Scientist: The target is an anti-anti-sigma factor from Glycomyces: MTAEPAVDTWPLRIEECECHAGGIAIFGEIDLNGHAQWEHALRLSIGITRETHVHLAGLRFIDVRGVAMLVNIADELSGGKRVVVHDAPPGLHRVMEVLWSDSGAAIEIEGRQ

The starting binder is this nanobody, numbered sequentially along its chain: QVQLQESGGGLVQPGGSLRLSCAASGSIESVRQTGWYRQAPGKQREPVAISSSKSEPVFAEPVKGRFTISRDNAQNKVYLQMNSLKPEDTAVYYCWLFDRRSRGLSWGQGTQVTVSS

Colleague: Every structure and outcome here is a computational prediction, not a laboratory measurement.

Scientist: The binder's Trp96 rests against target Leu44, and its Leu105 against target Ala41 and Leu44. What would you expect Trp96Tyr with Leu105Gly to do to binding?

Colleague: Probably weaken it greatly. No reliable binding pose emerges. Both side chains shrink, which may leave Leu44 poorly covered.

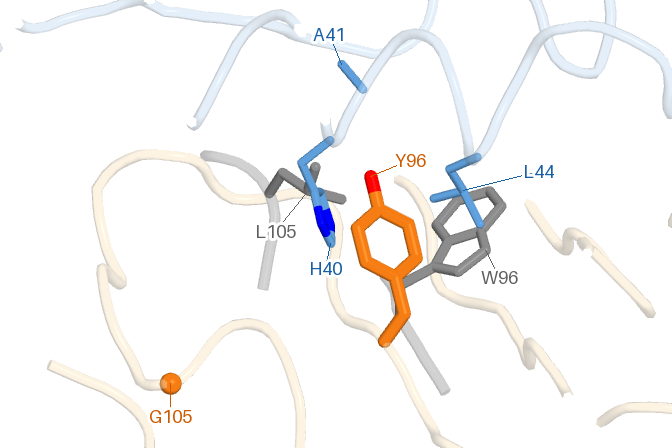
Trp96Tyr and Leu105Gly, with old side chains gray, new ones orange, and target His40, Ala41 and Leu44 blue. In every panel, a dashed line is a polar contact in that particular model; the description keeps to bonds found in a majority of the models.

Scientist: I'm planning Lys54Arg with Arg100Phe. Lys54 grazes target Glu18, while Arg100 forms salt bridges with target Glu16 and Glu18. What happens to binding?

Colleague: Predicted binding falls sharply, with no dependable pose. Position 54 keeps its charge, so I suspect the lost Arg100 salt bridges, though the two mutations aren't separated.

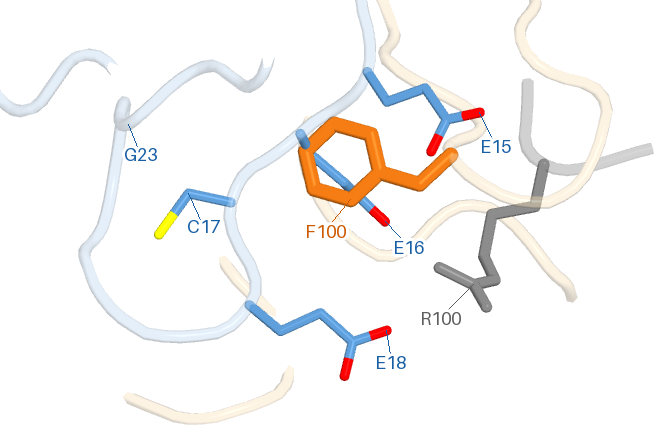
Arg100Phe overlaid on the earlier pose, near target Glu16 and Glu18.

Scientist: Does Gly104Glu with Leu105Met reduce the binder's hold? Gly104 only brushes target Ile14, and Leu105 meets target Ala41 and Leu44.

Colleague: Yes, the modelled hold is much reduced, and the placement is uncertain. Glutamate may sit badly near an acidic target strand, or methionine may fit less well than leucine.

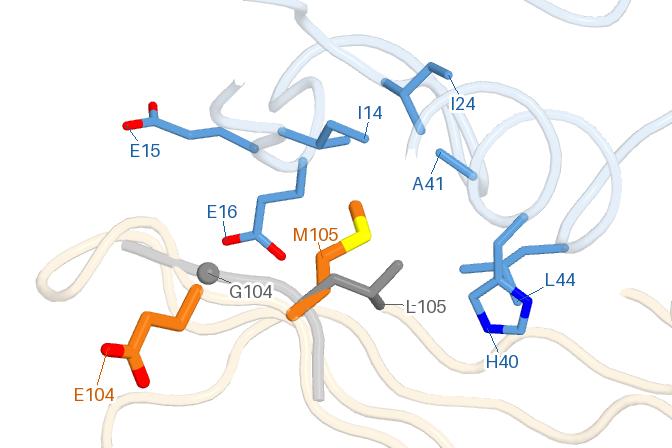
Gly104Glu and Leu105Met overlaid near target Ile14, Ala41 and Leu44.

Scientist: The binder's Gln33 lies against target Glu16 and makes backbone hydrogen bonds involving Glu16, Cys17 and Gly22. What would you expect from Gln33His, together with Leu105Gln at the Ala41 and Leu44 contact?

Colleague: Probably far weaker binding. There is no trustworthy pose, but histidine may miss those hydrogen bonds, and glutamine brings a polar group to a hydrophobic patch.

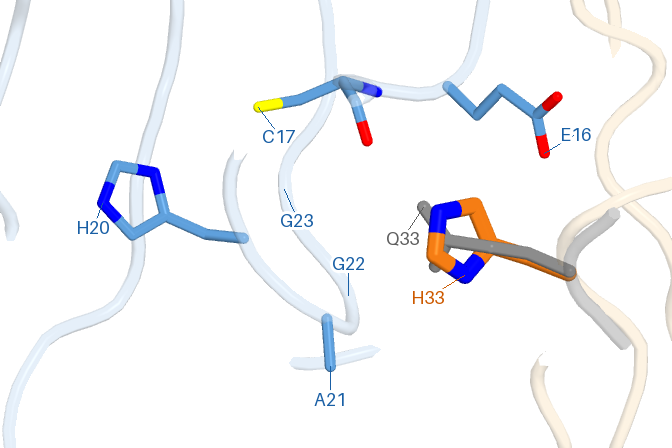
Gln33His overlaid near target Glu16, Cys17 and Gly22.

Scientist: Suppose I introduce Ile50Gln and Lys54Leu. Ile50 sits against target Gly22, Ser45 and Ile48, and Lys54 just reaches target Glu18. What happens?

Colleague: Computed binding drops steeply, and the binder finds no clear position. Losing hydrophobic packing against Ile48 could matter, as could removing a positive charge near Glu18.

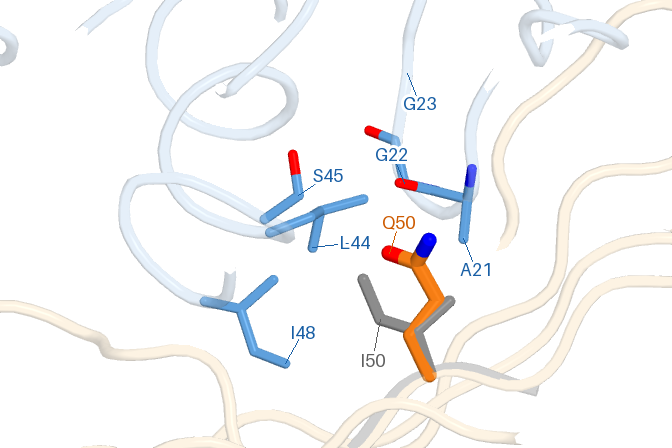
Ile50Gln overlaid near target Gly22, Ser45 and Ile48.

Scientist: Does Trp96His with Arg100Glu loosen the hold? Trp96 covers target Leu44, and Arg100 pairs with target Glu16 and Glu18.

Colleague: Yes, the predicted hold is far looser, without a credible pose. The reversed charge probably repels those glutamates, and histidine offers Leu44 less hydrophobic surface.

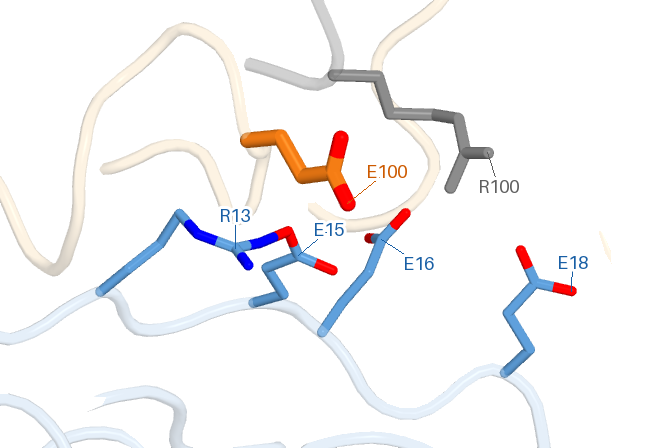
Arg100Glu overlaid near target Glu16 and Glu18.

Scientist: What should Arg100Tyr with Leu105Lys do? They replace the same salt-bridging arginine and the leucine touching target Ala41 and Leu44.

Colleague: Probably weaken binding severely. The pose is unresolved, but a plausible reading is that positive charge leaves an acidic spot and arrives at a nonpolar one.

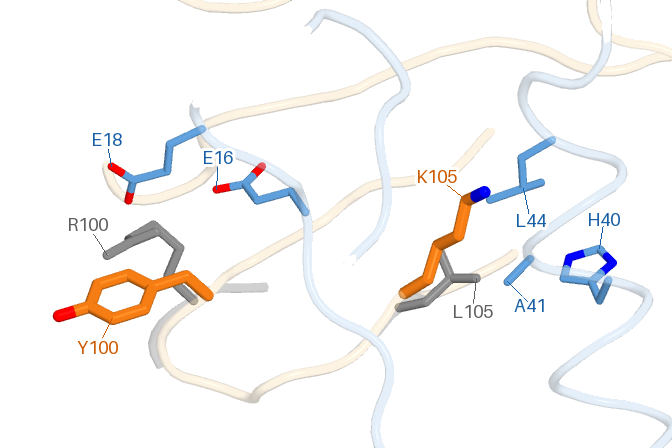
Arg100Tyr and Leu105Lys overlaid near target Glu16, Glu18, Ala41 and Leu44.

Scientist: I'm considering Arg32Asn with Leu105Ile. Arg32 leans on target Glu18 and forms a salt bridge with it, while Leu105 contacts target Ala41 and Leu44. What happens to binding?

Colleague: Predicted binding increases, and this variant replaces the starting sequence as the working design. Asn32 gives up the salt bridge but touches and hydrogen-bonds to target Glu16. Ile105 keeps both of leucine's contacts and adds target Ile14. Its different branching may help it span the target's helix and strand, although either mutation could account for the gain.

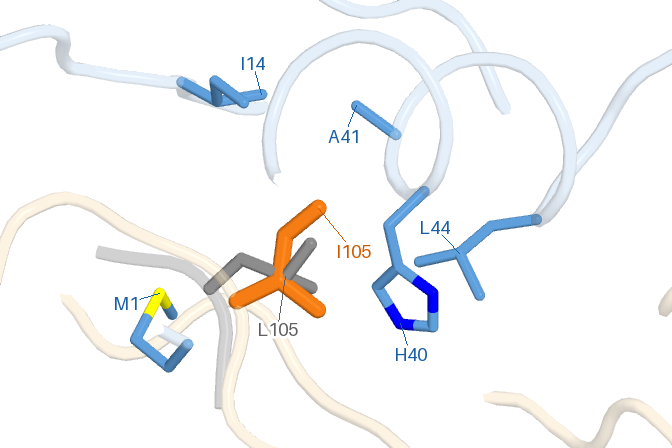
Leu105Ile with target Ile14, Ala41 and Leu44.

Scientist: Does adding Arg103Glu and Gly104Leu reduce the hold? The binder's Arg103 lies against target Arg13 despite their like charges, and Gly104 skims target Ile14.

Colleague: Yes, the expected hold is greatly reduced, with no settled pose. Charge alone doesn't explain this, since glutamate should suit Arg13. Perhaps the loop needs glycine's flexibility or arginine's packing.

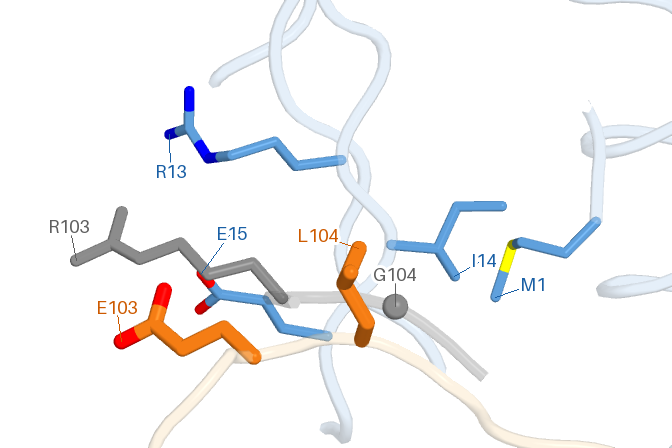
Arg103Glu and Gly104Leu overlaid near target Arg13, Ile14 and Glu15.

Scientist: What would you expect from Phe59Trp with Ile105Pro? Phe59 hardly reaches target Ile48, and Ile105 contacts target Ile14, Ala41 and Leu44.

Colleague: Probably stronger binding, so both join the working design. Trp59 still only grazes Ile48, and Pro105 retains just Leu44. Elsewhere, binder Arg103 gains contact with target Trp10 and no longer sits close to Arg13's charge, while binder Gln44 loses its hydrogen bond to target Arg43. Contacts at the mutated positions don't explain the gain. Proline may favor a useful shape of the CDR3 loop, but its effect isn't isolated.

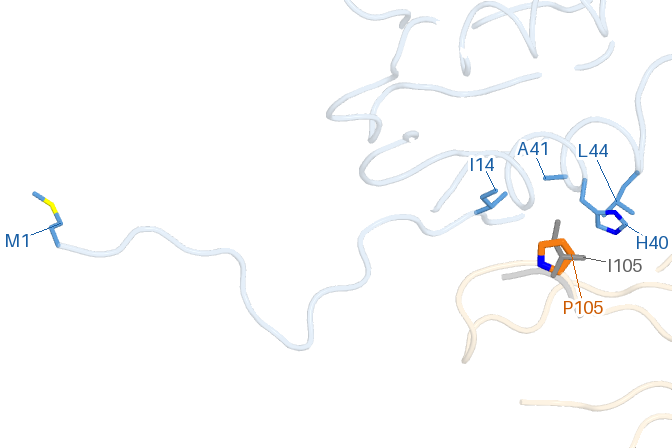
Ile105Pro with target Ile14, Ala41 and Leu44.

Scientist: Say I introduce Phe98Asn and Arg103Phe. Phe98 lies across target Ile14, Glu15, Glu16 and Leu44. Arg103 touches target Trp10, and its backbone hydrogen-bonds to Ile14's backbone. What happens?

Colleague: Modelled binding decreases drastically, leaving no reliable arrangement. Small, polar asparagine probably cannot replace the ring between strand and helix, and the mutation at 103 may also disturb the loop.

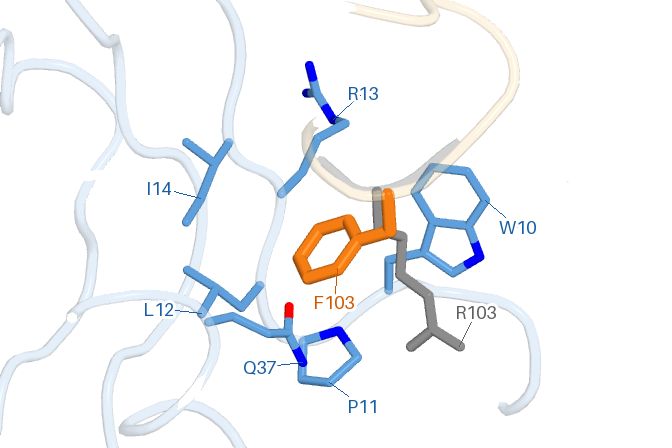
Arg103Phe overlaid near target Trp10, Arg13 and Ile14.

Scientist: Does Gln33Lys with Ser102Leu weaken the hold? Gln33 hydrogen-bonds with target Glu16, Cys17 and Gly22 and now touches Ala21 too. Ser102 has no consistent target partner.

Colleague: Yes, the computed hold is much weaker, and the pose is doubtful. Lysine's side chain cannot both donate and accept hydrogen bonds as glutamine's can, which may break that network. Leu102 could contribute as well.

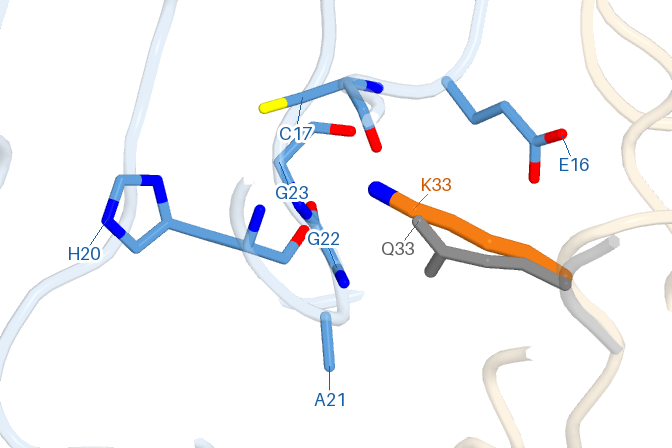
Gln33Lys overlaid near target Glu16, Cys17, Ala21 and Gly22.

Scientist: The binder's Arg100 now pairs only with target Glu18, while its Arg103 meets target Trp10 and Ile14. What do you expect of Arg100Leu with Arg103Gly?

Colleague: Probably a large loss of binding. No convincing complex appears. Leucine cannot form the salt bridge, and glycine has no side chain to lay against Trp10, so both may hurt.

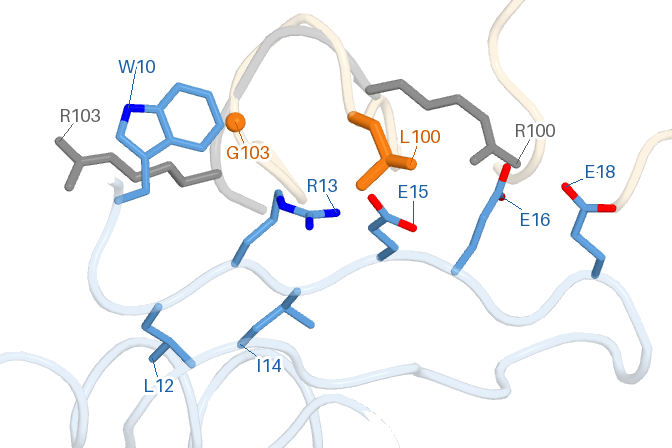
Arg100Leu and Arg103Gly overlaid near target Trp10, Ile14 and Glu18.

Scientist: And what happens if I use Arg100Tyr with Arg103Gly, at those same contacts with target Glu18, Trp10 and Ile14?

Colleague: Predicted binding again falls far below the working design's, with no secure placement. Tyrosine can hydrogen-bond, but that apparently doesn't compensate for removing both arginines.

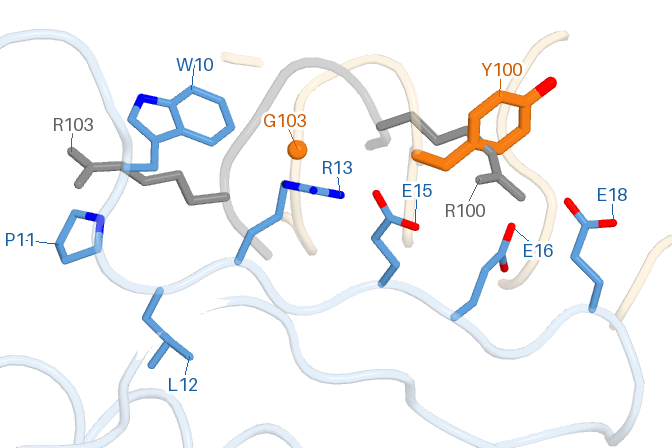
Arg100Tyr and Arg103Gly overlaid near target Trp10, Glu16 and Glu18.

Scientist: Does Phe98Leu with Ser102Gly reduce the hold? Phe98 spans target Ile14, Glu15, Glu16 and Leu44, whereas Ser102 makes no lasting contact.

Colleague: Yes, the modelled hold is heavily reduced. Leu98 keeps only Glu15, and Gly102 merely brushes target Trp10 and Leu12 through Ile14. Binder Gln33 loses its hydrogen bonds with target Glu16 and Cys17 and its contact with Ala21. New contacts appear, from binder Ile50 to target Gly22 and from binder Ser52 and Lys54 to target Glu16. This suggests the interface shifts, perhaps because leucine underfills the ring's space or glycine loosens the loop.

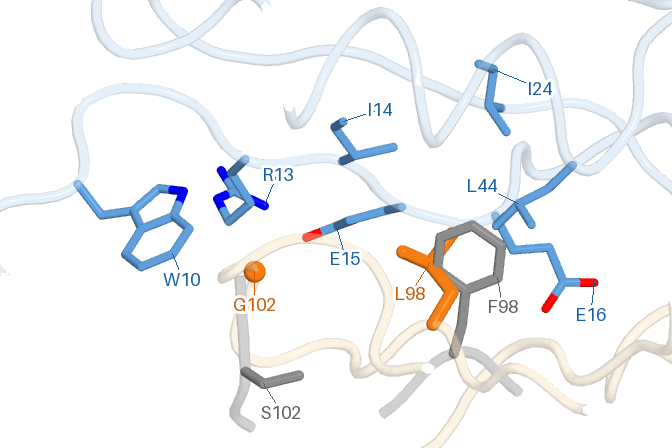
Phe98Leu and Ser102Gly with target Trp10, Ile14, Glu15, Glu16 and Leu44.

Scientist: What would Phe98Ala with Arg103Ser do? Phe98 bridges that target strand and Leu44, and Arg103 engages target Trp10 and Ile14.

Colleague: Probably weaken binding a great deal. With no firm pose, I can only infer that alanine leaves a cavity and serine is too short to reach Trp10.

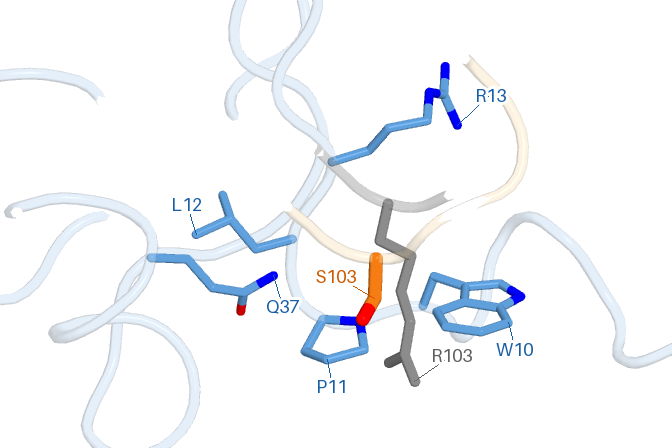
Arg103Ser overlaid near target Trp10, Leu12 and Arg13.

Scientist: Which design comes out best overall?

Colleague: The working design carrying Arg32Asn, Phe59Trp and Leu105Pro, which is predicted to bind better than the start: QVQLQESGGGLVQPGGSLRLSCAASGSIESVNQTGWYRQAPGKQREPVAISSSKSEPVWAEPVKGRFTISRDNAQNKVYLQMNSLKPEDTAVYYCWLFDRRSRGPSWGQGTQVTVSS

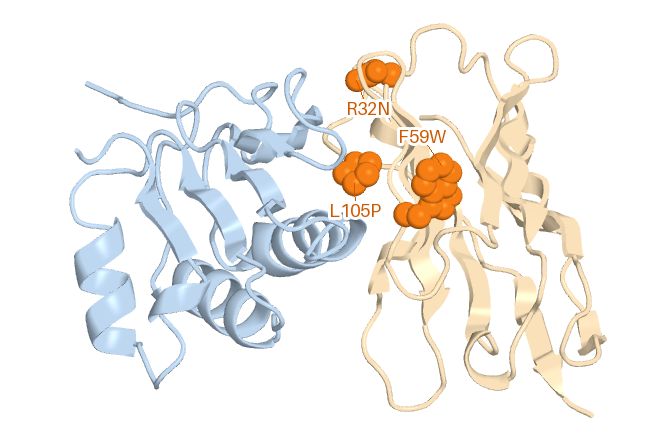
The whole final complex, with the target pale blue, the binder pale orange and the side chains that differ from the start as orange spheres.

Scientist: So what does this target want from a binder?

Colleague: The predictions favor hydrophobic cover for target Leu44, supplied by binder Tyr37, Trp96, Phe98 and Pro105, with Phe98's ring also reaching the strand at Ile14. Binder Pro47, Ile50 and Val58 extend that cover to target Ile48. Along the target's acidic stretch, the predictions favor hydrogen-bonding amides at binder positions 32 and 33, and positive side chains at 54 and 100 facing Glu18. Binder Arg103 adds a long side chain against target Trp10. Framework residues Gln44, Arg45 and Trp107 meet the target helix around His40 and Arg43, though no variant probes them.

The predictions argue against shrinking the binder's Trp96 or Phe98, putting polar residues at 50 or 105, or replacing Gln33, Arg100, Arg103 or Gly104. Because the mutations all come in pairs, each preference is an inference, best supported where different variants agree, as at 98, 100 and 103.